Designing a minibinder against Kribbella chlorite dismutase

The chemical problem at this site was to cover a mixed surface with a small helical protein. On the target, chlorite dismutase from Kribbella, aromatic and aliphatic side chains from helices, strands and loops lay among charged ones, so a binder had to bury greasy surface while accommodating the polar groups beside it.

Target sequence: MVGSPQPDWPALERLKDELQHEFGDQGVDHVEYVVAFSAPFDFSVWLGTATDAERDALAAEPALDDRVRAAADGCGLAELVRGTTVESKETVDRDYGGWFYRLR

Starting binder, 89 residues: MSKEELKELFKKELSDQELYEIASEVAEEAAEKRLKEGLSKEEIEEKVFDVTEELVKESKSEHVISQIALAWLNFKVYFSELVEELEAQ

The structures here were predicted, and the verdicts on binding were computed from them rather than measured. A script chose the swaps, making each mutant from the best design so far, which I call the parent sequence.

At the outset, the binder's helix 2 lay against the target's W9 and F37, helix 3 rested on the target's F100, and helix 4 ran across both F100 and F37. Swaps always refer to binder positions.

1. S66R was predicted to leave binding about the same as in the parent sequence. The serine had only grazed the target's W99, whereas arginine lay against H30 and W99 and formed a salt bridge with E32. Elsewhere, the binder's K76 and E81 each lost a hydrogen bond to the target backbone, which may have offset the gain. The swap was not kept.

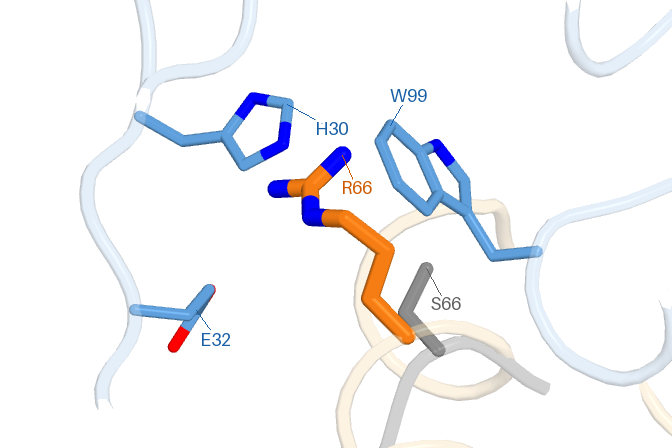
S66R near the target's H30, E32 and W99, with the old side chain gray, the new one orange and target residues blue. Each close-up shows one of several predicted models, with close polar atoms joined by dashes; some don't hold up in repeat predictions, and the text doesn't count them.

2. The N74M, Y78R mutant ranked above the parent sequence for predicted binding. Both positions touched the target's F37 before and after, and the binder's Y20 picked up the target's A36. Methionine plausibly suited a phenyl ring better than a polar amide did, but the two swaps were never separated. Both were carried forward.

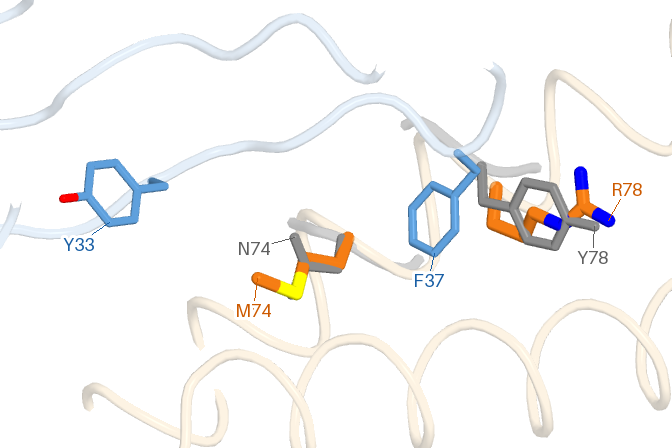
N74M and Y78R with the target's Y33 and F37.

3. With L70F, modelled binding was likely better than the parent's. Leucine had reached only the target's E32, while phenylalanine also met V34, W46, W99 and L103. The larger ring appeared to fill a hydrophobic hollow between the target's strands and helix. Nearby, the binder's M74 gained the target's V34, and its S66 hydrogen-bonded to the target's H30. This single swap joined the parent sequence.

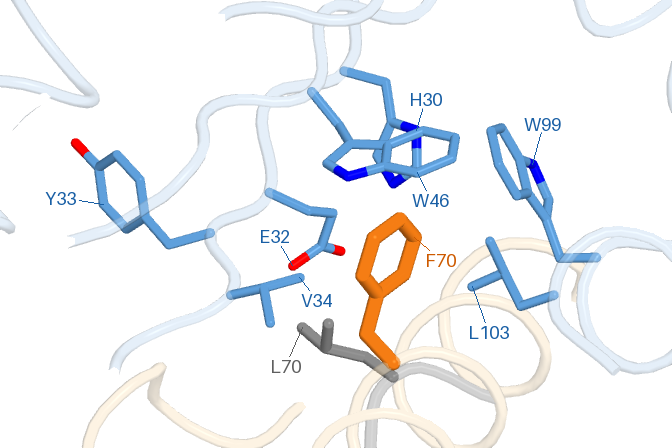
L70F among the target's H30, E32, Y33, V34, W46, W99 and L103.

4. D16F with S66L was expected to bind about as well as the parent sequence. Phenylalanine kept the target's W9 and added Y33, giving up both a salt bridge with the target's K16 and an unfavorable proximity to E32. Leucine traded the hydrogen bond to the target's H30 for packing against H30 and E32, and retained W99. Gains and losses may have cancelled, and neither swap was kept.

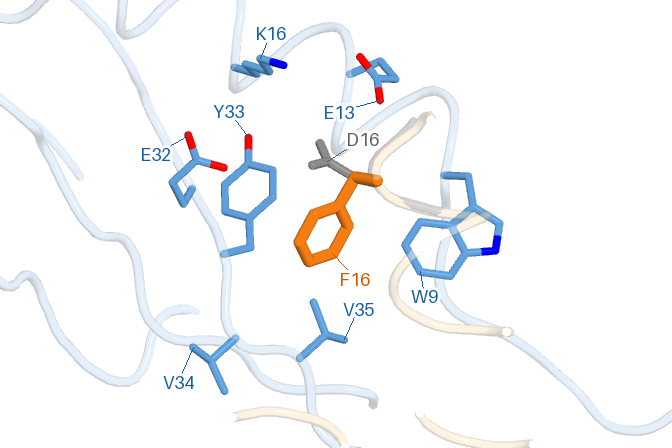
D16F with the target's W9, E13, K16, E32, Y33, V34 and V35.

5. The T52L, S66R, V77I mutant ranked higher than the parent in predicted binding. L52 and I77 offered more hydrocarbon to their existing target partners, F100 and F37 respectively. R66 replaced serine's hydrogen bond with a salt bridge to the target's E32 and lay along H30 and W99. The binder's I68 and A69 also gained the target's F100 and L103, respectively. S66R had been neutral alone in an earlier background, so I could not credit the salt bridge in particular. All three swaps were carried forward.

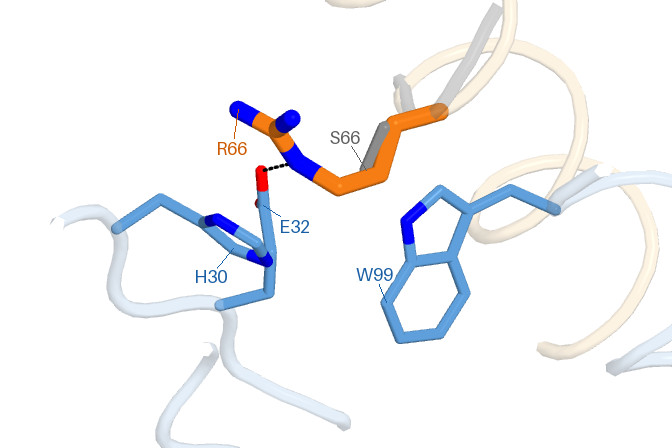
S66R beside the target's H30, E32 and W99.

6. For Y20I with R78I, computed binding was far worse than the parent's. The tyrosine had spanned the target's P7, W9, V35, A36 and F37 and hydrogen-bonded to the A36 backbone. Isoleucine, shorter and without a hydroxyl, held only W9 and F37. Position 78 still touched the target's F37, so the tyrosine was the likelier source of the loss, though it was not isolated. The parent sequence stood.

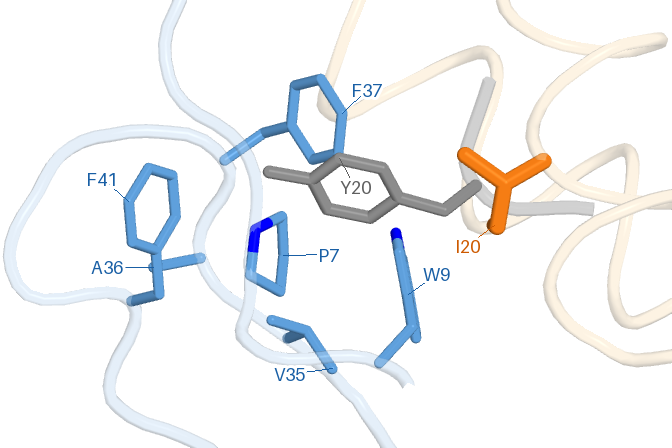
Y20I with the target's P7, W9, V35, A36, F37 and F41.

7. A69S, F70L and R78Y together were predicted to make a poorer binder. S69 kept alanine's contacts and added a hydrogen bond to the backbone of the target's F100, while Y78 stayed on F37. L70, however, retained only the target's E32 and L103, releasing V34, W46 and W99. That largely reversed the packing gained in mutant 3 and probably contributed to the decline. None was kept.

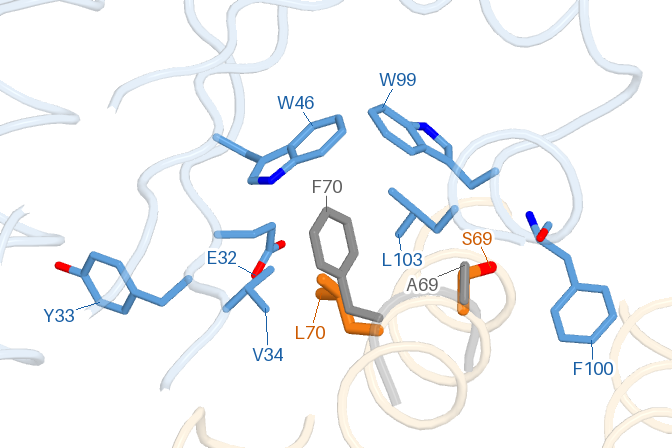
F70L and A69S with the target's E32, Y33, V34, W46, W99, F100 and L103.

8. The R66L, I68R, M74E mutant ranked far below the parent sequence for predicted binding. L66 kept its neighbors but lost the salt bridge to the target's E32. R68 scarcely reached the target's F100, where isoleucine had rested, and E74 held F37 but lost V34. Leucine at 66 had been tolerated in mutant 4, so I suspected the two charges introduced beside hydrophobic surface. The mutant was discarded.

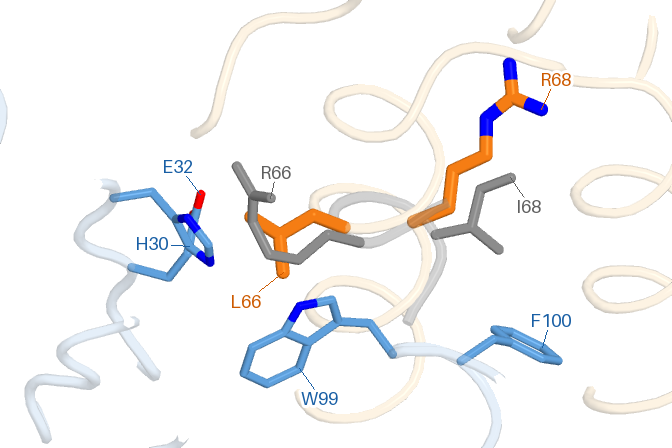
R66L and I68R with the target's H30, E32, W99 and F100.

9. With E53N, modelled binding was about equal to the parent's. Like glutamate, asparagine lay against the target's F100 and Y101 and hydrogen-bonded to Y101. A neutral amide could evidently do the same job, suggesting that the charge mattered little. The parent sequence kept E53.

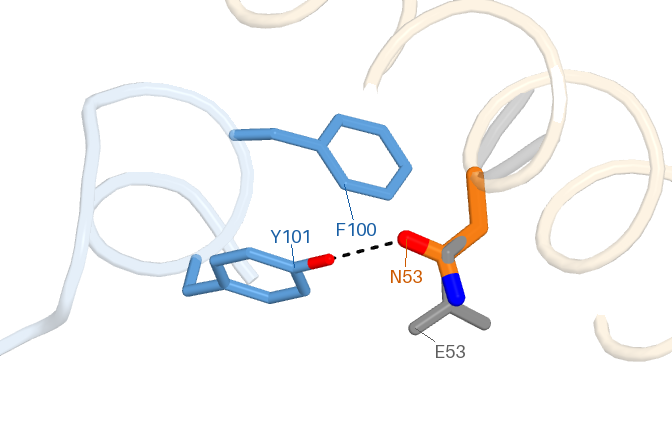
E53N beside the target's F100 and Y101.

10. E21N was predicted to leave the binder essentially unchanged. Both side chains merely brushed the target's Q6, so this peripheral position on helix 2 had little to gain or lose. The swap was not adopted.

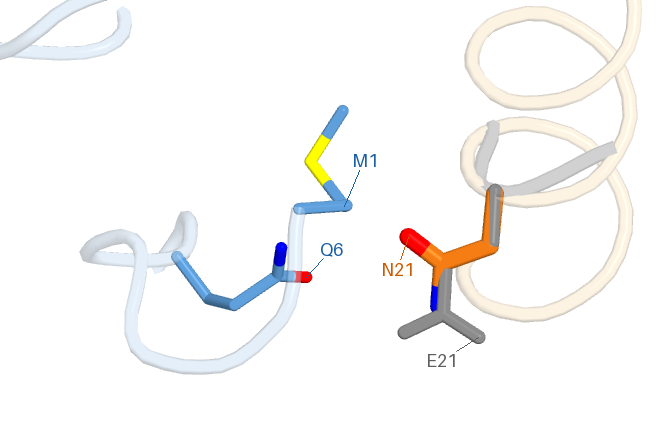
E21N with the target's M1 and Q6.

11. The D16N mutant ranked about level with the parent for predicted binding. Asparagine gave up the target's W9 and the K16 salt bridge, but it escaped the like charge of E32, leaned on Y33 and hydrogen-bonded to that residue's backbone. As in mutant 4, the salt bridge seemed dispensable, perhaps because the neighboring acid eroded its value. D16 remained.

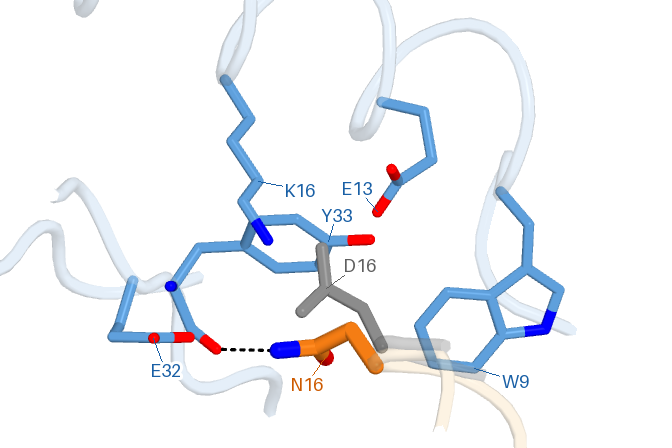
D16N among the target's W9, E13, K16, E32 and Y33.

12. For E81L, expected binding was much the same as the parent's. The glutamate had hydrogen-bonded to the target's F37 backbone in the starting design, but by this stage it hardly reached F37, and leucine found no consistent partner. The extra hydrocarbon apparently had nothing to bury against, and it was not kept.

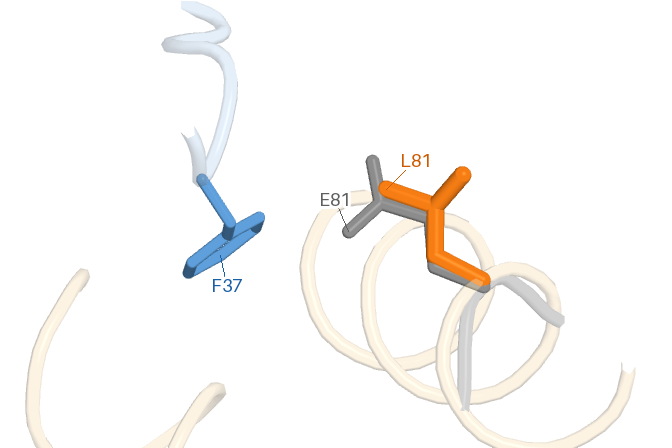
E81L with the target's F37.

13. S24Y, V56Y and F70I were predicted to make a much poorer binder. The tyrosines found no new partners, with Y24 staying on the target's F37 and Y56 on F100. I70 lost the target's V34, W46 and W99, just as leucine had. An underfilled hollow was again a plausible cause, although the bulky tyrosines could have added to the damage. The parent sequence was retained.

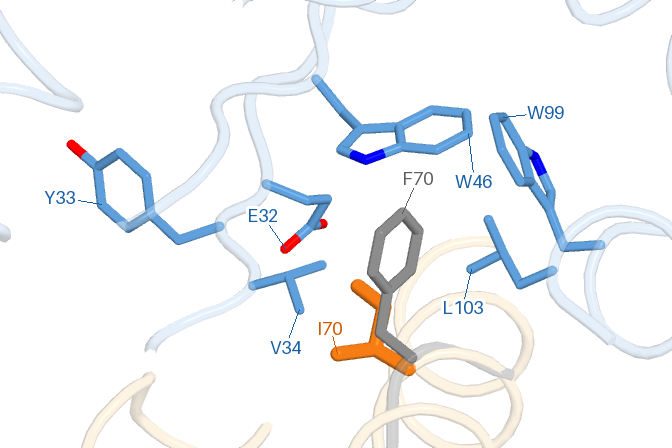
F70I with the target's E32, Y33, V34, W46, W99 and L103.

14. The R66F, I77W mutant ranked far lower than the parent in predicted binding. F66 kept the target's H30, E32 and W99 but could not form the salt bridge. W77 spread from the target's F37 onto V34, V35 and A36, while the binder's M74 lost V34. The indole may have crowded its neighbors, but the contacts alone did not explain so large a drop. Neither swap was kept.

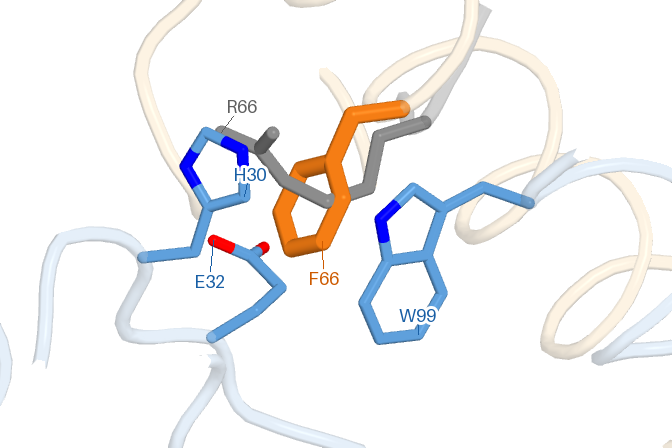
R66F beside the target's H30, E32 and W99.

15. With Y20V, A69V and I77W, computed binding was far worse than the parent's. V20 lost the target's P7, V35 and A36, along with the backbone hydrogen bond, repeating the pattern seen with isoleucine. V69 kept alanine's partners, and W77 this time left the target's F37 for V34. Both the missing tyrosine and the added tryptophan had featured in earlier large declines, so either could have been responsible. The mutant was set aside.

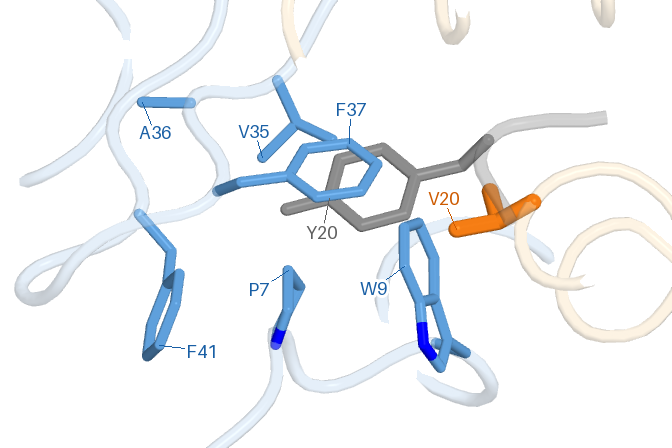
Y20V with the target's P7, W9, V35, A36, F37 and F41.

16. Q17L, F49Y and E62Y were predicted to weaken binding relative to the parent sequence. L17 stayed on the target's W9, while Y49 kept F100 and R104 but lost Y101. Y62 gave up the salt bridge to the target's K89 and the repulsion from D93, gaining packing and a hydrogen bond with W99. The new contacts may not have repaid those lost, though no single swap could be blamed. None was carried forward.

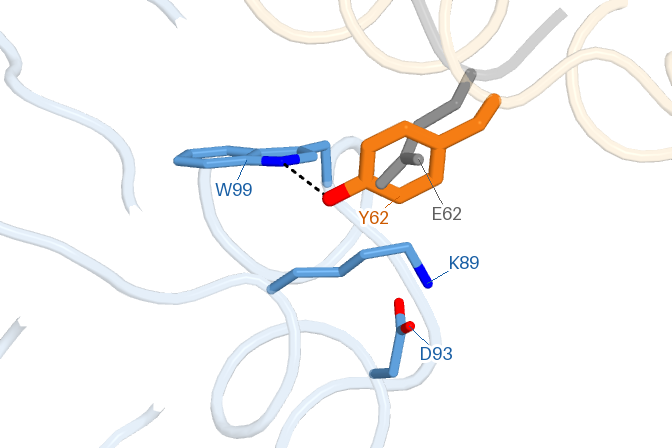
E62Y with the target's K89, D93 and W99.

17. The D16E, V56K, I77V mutant ranked below the parent for predicted binding. E16 kept both the attraction to the target's K16 and the repulsion from E32, and shifted from W9 to Y33. K56 reached the target's Y101 but brought a charge beside F100, and V77 offered F37 one less carbon. Since position 16 had tolerated other swaps, I suspected the latter two changes. The parent sequence stayed.

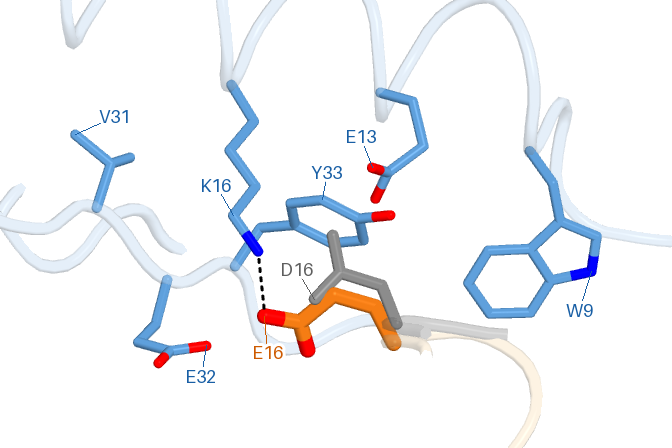
D16E with the target's W9, E13, K16, V31, E32 and Y33.

The best design overall was mutant 5, which carried T52L, S66R, L70F, N74M, V77I and Y78R. It was predicted to bind far better than the starting design, and its interface was modelled with confidence.

Final sequence: MSKEELKELFKKELSDQELYEIASEVAEEAAEKRLKEGLSKEEIEEKVFDVLEELVKESKSEHVIRQIAFAWLMFKIRFSELVEELEAQ

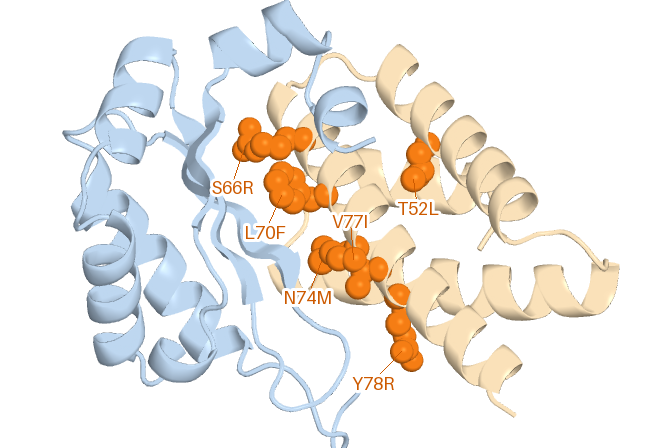
The final complex, with the target pale blue, the binder pale orange and the side chains that differ from the start as orange spheres.

For this target, the predictions favored well-fitted hydrophobic packing. The clearest preference was phenylalanine at binder position 70, reaching the target's V34, W46, W99 and L103. They also favored tyrosine at 20, whose ring and hydroxyl suited the target's V35 to F37 stretch, although it was only ever replaced alongside other swaps.

Around the target's F37, the favored binder had medium-sized hydrophobic side chains, M74 and I77, with R78 alongside. It enclosed the target's F100 with F49, L52, V56, I68, A69 and W72. At the polar margins, its R66 and E62 paired with the target's E32 and K89, and K76 hydrogen-bonded to the backbone of the target's L103 and R104. These preferences rested on combined swaps or on contacts alone. Binder positions 16, 21, 53 and 81 tolerated the single swaps tried.

The predictions argued against smaller aliphatic residues at binder positions 20 and 70 and, less cleanly, against tryptophan at 77 or new charges at 56, 68 and 74. An added contact or salt bridge did not by itself ensure better predicted binding.